# Reshaping a minibinder against ribosomal protein bS6

The target was bS6, a protein of the small ribosomal subunit, from an Omnitrophica bacterium.

Target sequence: MKKYEAMFIVKPDMGKDELKKTEDSIGETITKNKGKVEKCEQWGRRRLAYPIKRYMDGEYYLYEFEIEPGSISSITSSYKLNENILRVLVIAREG

Starting minibinder, 63 residues: SRYLEIILLDSDGNTHTFKVYLKEDGSESPEEIIKKAKKKLEKIPGVDEEEFKQVLKNVLSQL

Folding the sequences together gives this model.
């Protein structure tokens, strides 16, 4: 198990229910790969430095979690398939 | 070696992975570490400097 922090940018134009489903999917992907979510922090809607898929802003979420390093490729592959997730930035300390 | 591993999944579905190496004596300020990381991230469009600074500061504060 290794500790990670990840910033997710999701589509800003989702309804309340779809946004909740997206949040749940992010956490479920981690726990499904035997990880543990330590924290989820909403940063709110923020303007993007560059447009992503024509969106000028996005909804920002900071996750802190633990997972086996070998599972990182699995969760990123899952997030790649989620059309509501615009970008994920993951940082781990020391390999 | 001391380093931070950074993984970015961009909007095109590409994954970028790189390491930001840290001095062993811990003499680097957070601002110095952020500048090194930003230099590598400049090749990846759409990375917000303020977003990155906040995530990195959270990581560094837990060290």
């Amino acid at each position: 198990m290794k500790k990670y922090e990840a910033m997710f940018i999701v589509k800003p134009d989702m309804g309340k229910d779809e946004l909740k489903k997206t949040e749940d999917s992010i956490g479920e992907t981690i726990t499904k790969n035997k990880g543990k979510v330590e924290k989820c922090e909403q940063w709110g809607r923020r303007r993007l430095a560059y447009p992503i898929k024509r969106y000028m802003d996005g909804e920002y979420y900071l996750y802190e979690f633990e997972i086996e390093p070998g599972s990182i490729s699995s969760i990123t592959s899952s997030y790649k398939l989620n059309e509501n997730i615009l970008r994920v930035l993951v940082i781990a300390r020391e390999g | 070696s001391r380093y931070l591993e950074i993984i970015l999944l961009d909007s095109d579905g590409n994954t970028h992975t790189f390491k930001v190496y840290l001095k062993e004596d811990g003499s680097e300020s957070p601002e110095e570490i952020i500048k090194k990381a930003k230099k590598k991230l400049e090749k990846i469009p759409g990375v917000d400097e303020e977003e990155f600074k906040q995530v990195l500061k959270n990581v560094l504060s837990q060290l």

The site centred on the target's last strand, around Arg87 to Glu94, and the neighbouring sheet face bearing Glu5, Met7 and Trp43. The binder's first strand paired with that strand, while its second helix lay across the face.

Nothing here was measured: every structure and every effect on binding came from computational prediction. Each step applied a set of swaps to the baseline, the best binder so far.

## Step 1: L4R and I7A

Both swaps fell in the binder's first strand, where Leu4 leaned on target Arg93 and Ile7 shared a backbone hydrogen bond with target Val90. Predicted affinity worsened sharply, and the pair was discarded. No reliable bound arrangement emerged. Placing arginine beside arginine and shrinking a good strand-forming side chain could each have unsettled the pairing.

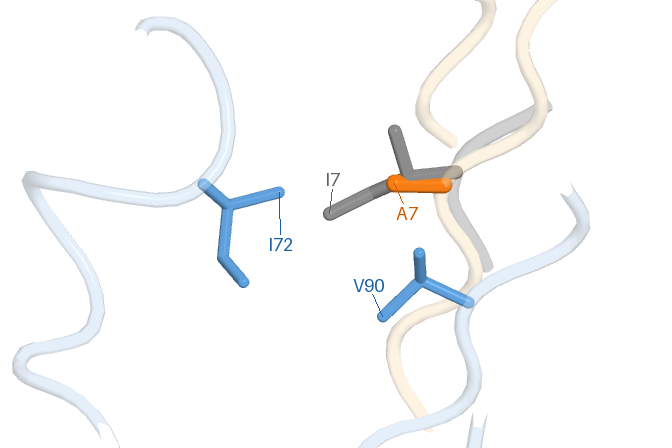
I7A near target Ile72 and Val90, with the old side chain gray, the new one orange and target residues blue. In every panel, a dashed line is a polar contact in that particular model; the text goes by what most predictions agree on, which may be fewer bonds.

## Step 2: G13D and V55W

Binder Gly13 hydrogen-bonded through its backbone to target Lys80, and Val55, in the second helix, rested on target Met7 and Ile91. Following these swaps, the binder was predicted to bind more weakly, so neither was kept. Asp13 only grazed the lysine. Trp55 spread widely over the sheet, but binder Glu51 and Gln54 lost their contacts with target Met7 and Trp43, suggesting that the large ring displaced its neighbours.

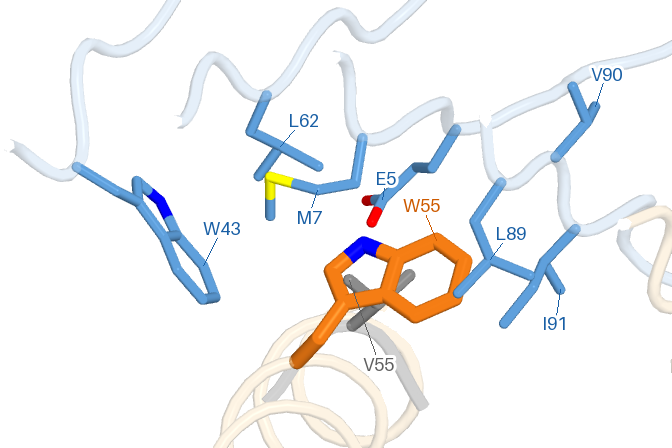
V55W among target residues including Met7, Trp43, Leu62 and Ile91.

## Step 3: E5R and L8E

In the binder's first strand, Glu5 paired with the backbone of target Ala92, and Leu8 lay against target Arg87 and Leu89. The variant was a roughly equivalent binder in the prediction, and the baseline stood. Binder Arg5 formed a salt bridge with target Glu94, and Glu8 formed one with target Arg87. The cost of shielding these charges from water may have offset their attraction.

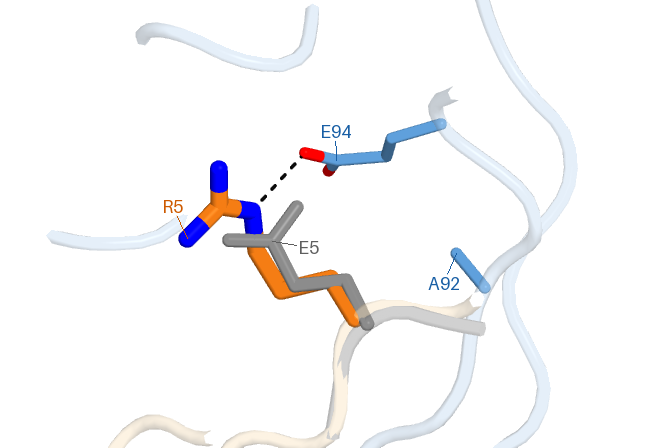
E5R beside target Ala92 and Glu94.

## Step 4: E5R, K35Q and F52M

Binder Glu5 bonded to the backbone of target Ala92, Lys35 in the first helix had no regular target partner, and Phe52 in the second helix sat on target Leu89. Carrying these swaps, the modelled complex appeared more stable and became the baseline.

Binder Arg5 again bridged to target Glu94, Met52 brushed target Leu89 and Ile91, and Gln35 stayed off the interface. Replacing like charges with opposite ones was a plausible benefit, but E5R had brought no net gain alongside L8E, so the credit remained shared.

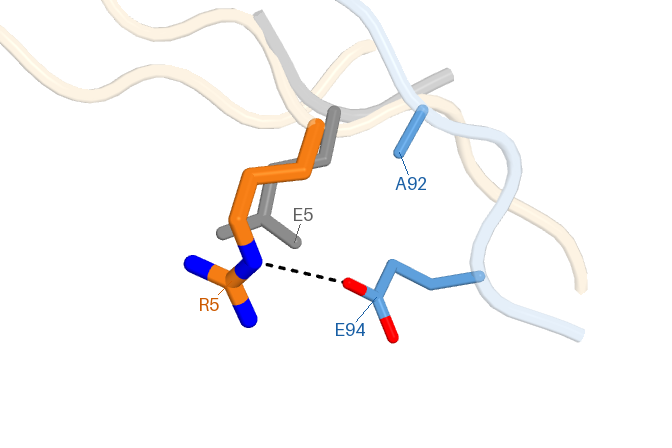
E5R with target Ala92 and Glu94.

## Step 5: I6V and G13A

Binder Ile6, in the first strand, touched target Ile91, while Gly13 made its backbone bond to target Lys80. As a result of the swaps, predicted affinity was lost, and both were dropped. Val6 still reached the isoleucine, but Ala13 rested against the lysine without the hydrogen bond. Aspartate had lost that bond too, so it may depend on a backbone shape that glycine adopts most easily.

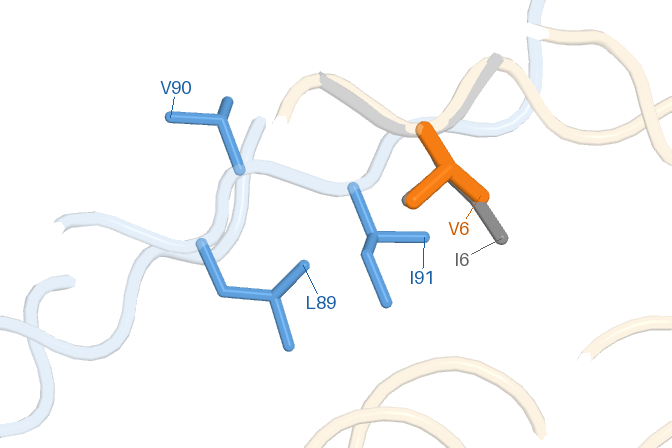
I6V near target Leu89, Val90 and Ile91.

## Step 6: S1P, N58D and Q62A

Binder Ser1 skimmed target Gly95, while Asn58 and Gln62, in the second helix, both hydrogen-bonded to target Glu5. Computed affinity worsened greatly, and the baseline was retained. Both hydrogen bonds disappeared, and Pro1 found no lasting partner. Binder Asp58 instead met target Trp43 and formed a salt bridge with Arg46. The helix had apparently shifted, perhaps because an acid now faced the target's glutamate.

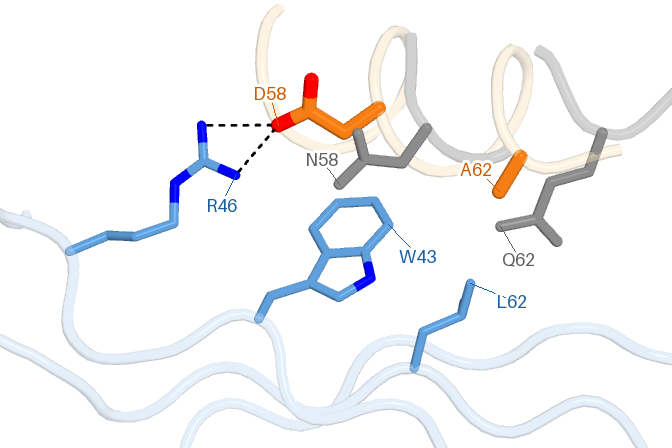
N58D and Q62A near target Trp43, Arg46 and Leu62, with the old binder laid onto the new pose.

## Step 7: V55L and N58E

Binder Val55 nestled against target Glu5, Met7 and Ile91, and Asn58 hydrogen-bonded to that same glutamate. Following the swaps, binding was expected to be weaker, and they were set aside. Leu55 touched target Leu89 instead, Glu58 moved to target Trp43, and binder Arg5 lost its salt bridge. A second acid at position 58 had left the target's Glu5, consistent with repulsion, although the longer leucine may also have moved the helix.

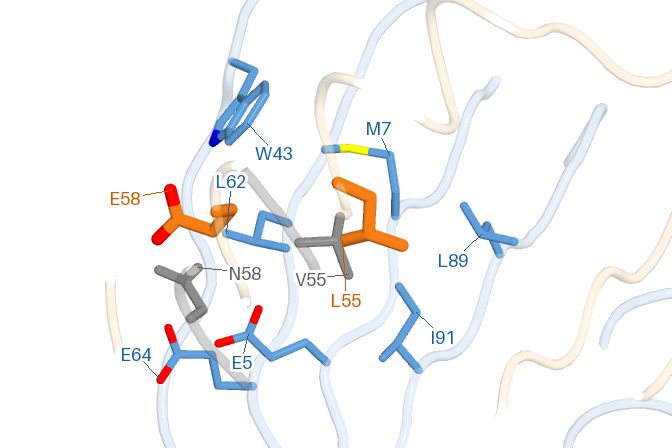
V55L and N58E near target residues including Glu5, Trp43, Leu89 and Ile91.

## Step 8: L4F, E51D and N58L

Binder Leu4 leaned on target Arg93. In the second helix, Glu51 touched target Met7 and bridged to Arg87, and Asn58 bonded to target Glu5. Relative to the baseline, this was predicted to be a far poorer binder and was not kept.

Phe4 and Asp51 preserved their arginine contacts, but Leu58 settled on target Leu89 and Ile91, which suggested a repositioned helix. Binder Val55 and Leu56 both left target Ile91. Leucine could not supply the hydrogen bond that may have held the helix in register.

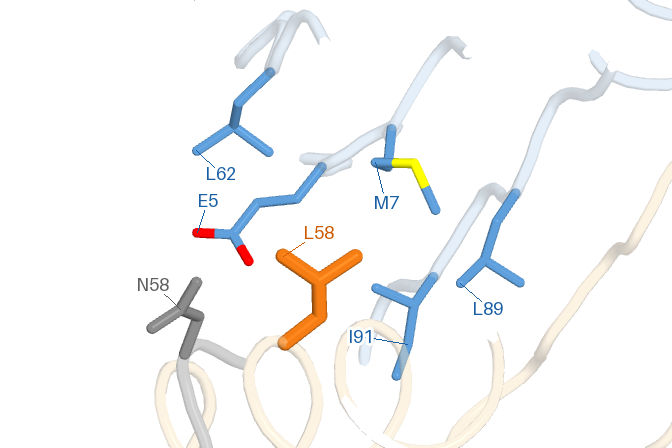
N58L near target Glu5, Met7, Leu62, Leu89 and Ile91, with the old binder laid onto the new pose.

## Step 9: I7G and V59A

Binder Ile7 paired with target Val90, and Val59, in the second helix, pressed against target Glu5 and Ile91. With these swaps, the modelled complex appeared much less stable, leaving the baseline unchanged. Gly7 kept the backbone bond, while Ala59 scarcely reached either partner. Glycine probably loosened the strand, and alanine probably left a gap beneath the helix.

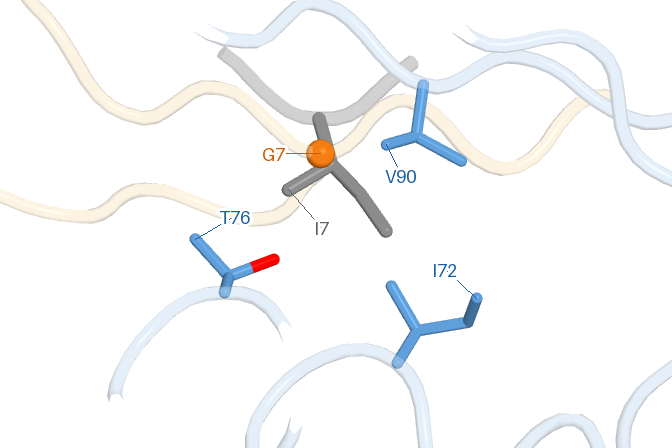
I7G near target Ile72, Thr76 and Val90.

## Step 10: L8K, P45S and E51Q

Binder Leu8 lay against target Arg87 and Leu89, loop residue Pro45 touched target Tyr50, and Glu51 contacted target Met7 and bridged to Arg87. Much predicted affinity was lost, and the swaps were abandoned. The complex had no dependable geometry from which to read contacts. Adding a positive charge and removing a negative one, both near the target's Arg87, was a plausible cause.

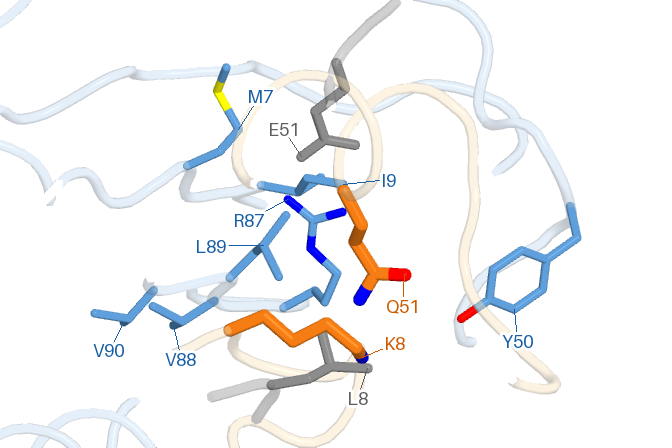
E51Q and L8K near target residues including Met7, Arg87 and Leu89, with the variant laid onto the earlier design's pose.

## Step 11: T17S and L60I

Neither binder Thr17, in the second strand, nor Leu60, in the second helix, consistently touched the target. Predicted affinity improved, and both swaps entered the baseline. The new residues also stayed off the interface, but binder Val59 now reached target Ala92, and Gln62 met target Lys3. A small internal adjustment may have reseated the helix, though the contacts gave no direct explanation.

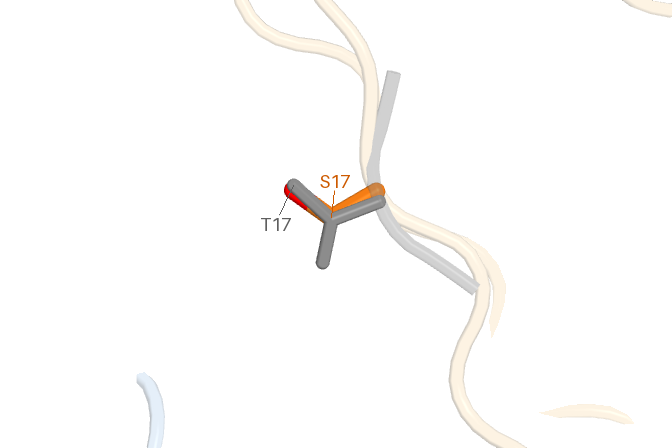
T17S, with no target residue close enough to be drawn.

## Step 12: Y3L, L56S and Q62K

Binder Tyr3, in the first strand, lay along target Glu94 and Gly95 and bonded to both backbones. In the second helix, Leu56 touched target Ile91 and Gln62 touched target Lys3. Following these swaps, the binder was predicted to bind far more weakly, and none was retained.

Leu3 held only the glutamate, Ser56 lost its contact, and Lys62 moved to target Arg93. Shorter strand pairing and less nonpolar cover over the target's Ile91 probably both mattered.

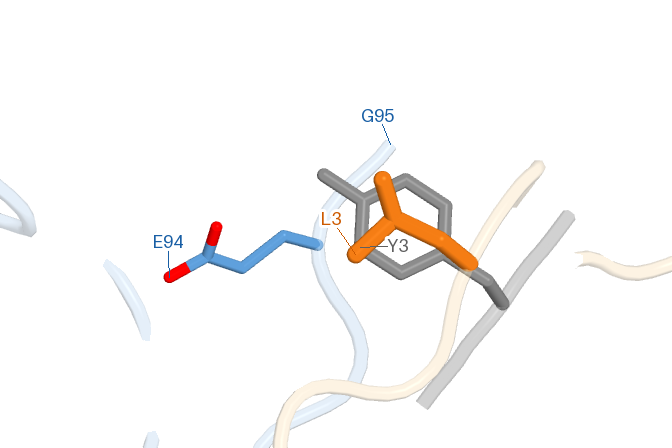
Y3L beside target Glu94 and Gly95.

## Step 13: R5N and S11V

Binder Arg5 paired with target Ala92 and bridged to Glu94, while loop residue Ser11 touched target Ile52. The computed result was a much poorer binder, so the baseline stayed. Val11 kept its contact and Asn5 its backbone bond, but the salt bridge vanished, as did one between binder Asp48 and target Arg46. This fitted a role for the long, positive side chain at position 5 without isolating it.

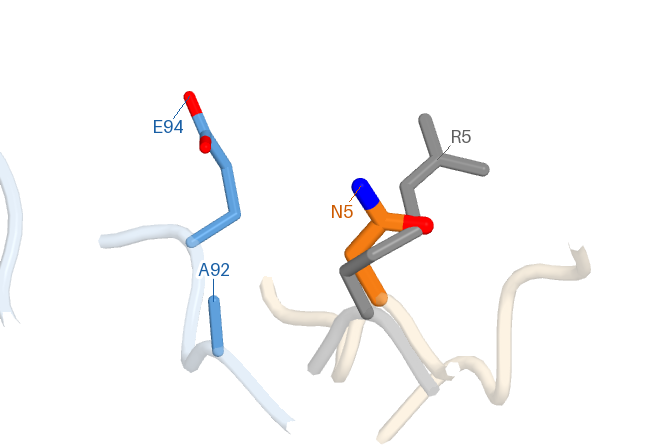
R5N beside target Ala92 and Glu94.

## Step 14: G46S and D48F

In the loop before the binder's second helix, Gly46 made a backbone hydrogen bond to target Arg87, and Asp48 bridged to target Arg46. Carrying these swaps, the complex was predicted to be more stable, and it became the baseline.

Both old interactions were gone. Ser46 just brushed target Tyr50, and Phe48 had no persistent partner. However, binder Val47 now lay against target Ala49 and Tyr50, and Ser11 gained a backbone bond with target Leu86. The benefit probably came indirectly, through a reshaped loop.

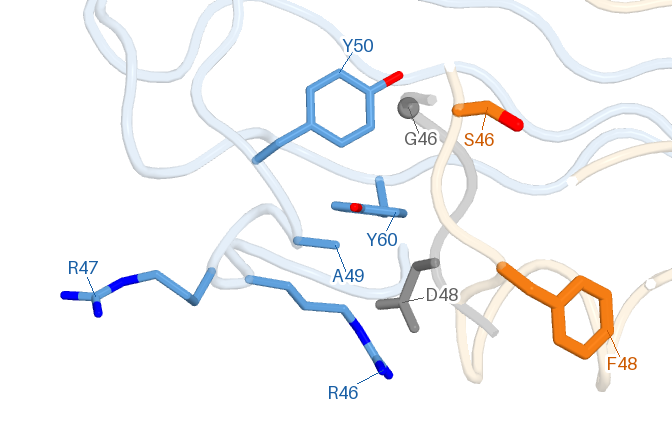
G46S and D48F near target residues including Arg46, Ala49, Tyr50 and Tyr60.

## Step 15: I7V and D10F

In the binder's first strand, Ile7 paired with target Val90, and Asp10 lightly touched target Leu86 and Arg87. The swaps cost a large amount of predicted affinity and were discarded. Val7 kept the backbone bond. Phe10 settled against the arginine, which binder Leu8 no longer touched. The ring may have crowded this spot while removing a complementary charge.

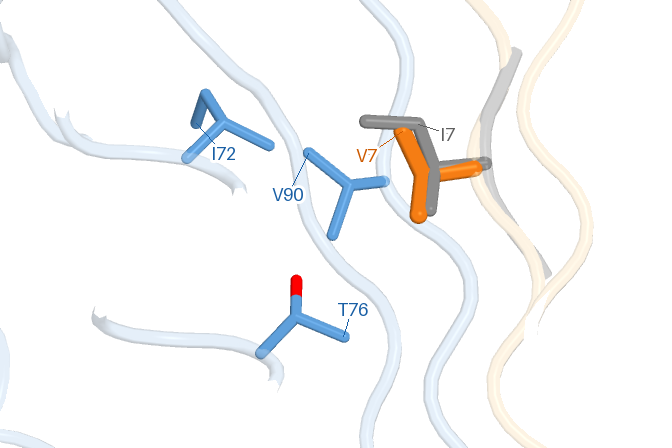
I7V near target Ile72, Thr76 and Val90.

## Step 16: D10F and V59L

Binder Asp10 sat at the edge of target Leu86 and Arg87, and Val59 touched target Glu5, Ile91 and Ala92. Modelled affinity worsened markedly, and the baseline held. Phe10 again met the arginine, Leu59 lost the alanine, and binder Glu51 drew away from target Trp43 and Arg46. Appearing in both this decline and the previous one made D10F a suspect, though it was never tested alone.

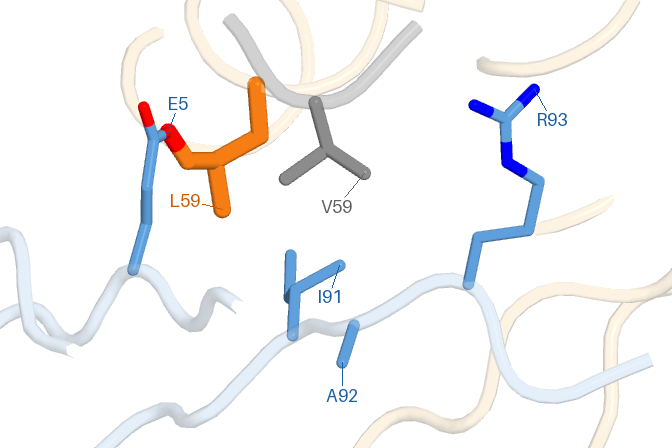
V59L near target Glu5, Ile91, Ala92 and Arg93.

## Step 17: L8Y and V47K

Binder Leu8 contacted target Arg87 and Leu89, and loop residue Val47 lay against target Ala49 and Tyr50. Following the swaps, expected binding was far weaker, and both were dropped. Tyr8 and the backbone of Lys47 each hydrogen-bonded to target Arg87, but binder Glu51 lost its salt bridge with target Arg46. Extra bulk and positive charge between these arginines may have outweighed the new bonds.

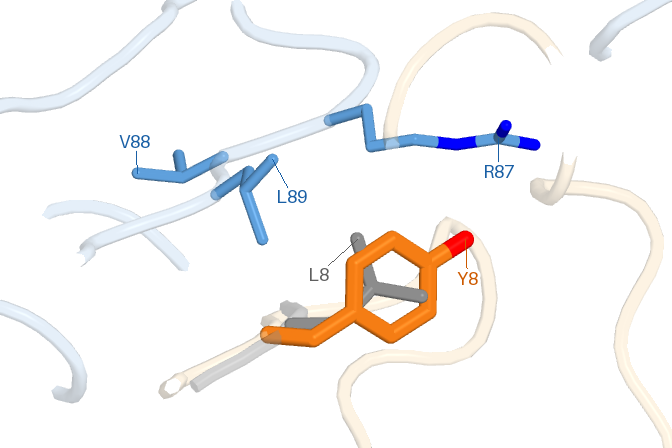
L8Y beside target Arg87, Val88 and Leu89.

## Step 18: T15A, E51Y and V55Y

Binder Thr15, in the second strand, grazed target Lys80. Glu51 lay among target Met7, Trp43 and Tyr60 and bridged to Arg46, while Val55 sat on target Glu5, Met7 and Ile91. Relative to the baseline, the swaps made a far poorer predicted binder and were not adopted.

Ala15 lost contact. Tyr51 hydrogen-bonded to target Glu5, and Tyr55 to the backbone of target Arg93. The salt bridge disappeared, along with the backbone bonds from binder Ser11 and Gly13. Accommodating two rings probably pushed the binder out of position.

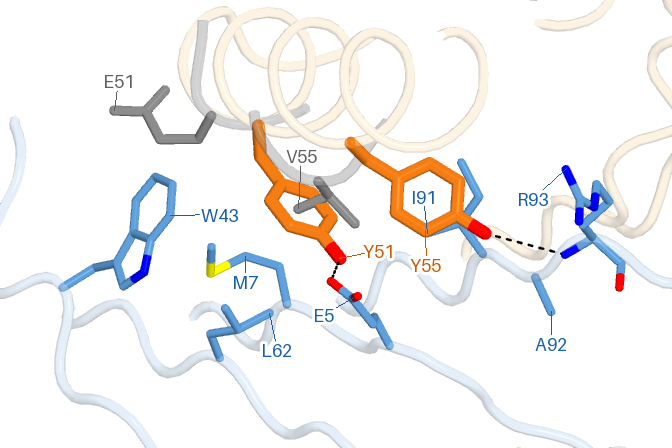
E51Y and V55Y among target residues including Glu5, Met7, Trp43, Ile91 and Arg93.

## Step 19: R5P and L8F

Binder Arg5 paired with target Ala92 and bridged to Glu94, and Leu8 rested on target Arg87 and Leu89. With these swaps, the computed complex appeared far less stable, and the baseline remained. Phe8 kept both partners, and Pro5 retained a backbone bond to the alanine. However, the salt bridge was lost, and binder Tyr3 separated from target Glu94. Proline, which lacks a backbone NH, probably frayed this end of the strand.

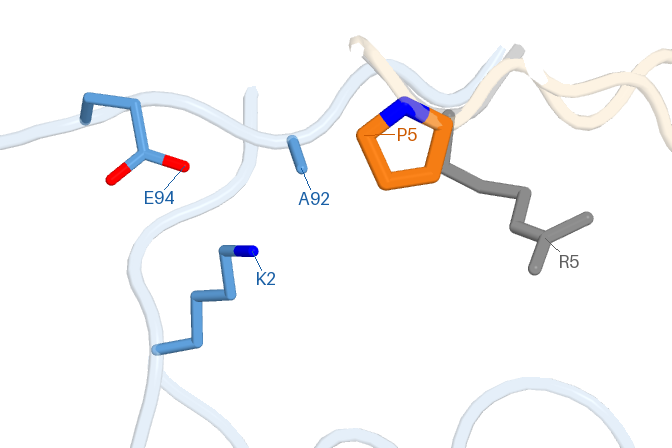
R5P near target Lys2, Ala92 and Glu94.

## The resulting design

The best design came from step 14 and carried E5R, T17S, K35Q, G46S, D48F, F52M and L60I. It was predicted to bind far better than the starting minibinder, with a confidently modelled interface.

Final sequence: SRYLRIILLDSDGNTHSFKVYLKEDGSESPEEIIQKAKKKLEKIPSVFEEEMKQVLKNVISQL

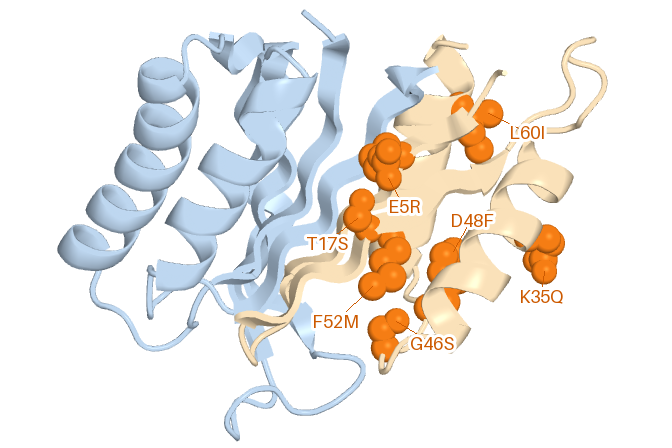
The whole final complex, with the target pale blue, the binder pale orange and side chains that differ from the start as orange spheres.

## What this target wants from a binder

Because swaps always came in groups, these preferences are inferences. The predictions favored an unbroken strand pairing, with binder residues 3, 5, 7, 9 and 11 bonded to target Glu94, Ala92, Val90, Val88 and Leu86. They favored Tyr3 and a long, positive Arg5 beside the target's Glu94, isoleucines at binder positions 6 and 7, and glycine at 13 for the bond to target Lys80.

On the binder's helix, they favored compact valines at 55 and 59, with Leu56, covering the patch around target Ile91. Neutral, polar Asn58 suited target Glu5, and acidic Glu51 suited target Arg46. In the preceding loop, nonpolar Val47 fitted against target Ala49 and Tyr50.

They disfavored variants with acids at binder position 58, larger side chains at 55, rings at 8 or 10, added positive charge near target Arg87, or glycine or proline in the paired strand. Extra contacts often accompanied weaker predicted binding when existing ones were displaced, whereas swaps just off the interface sometimes helped.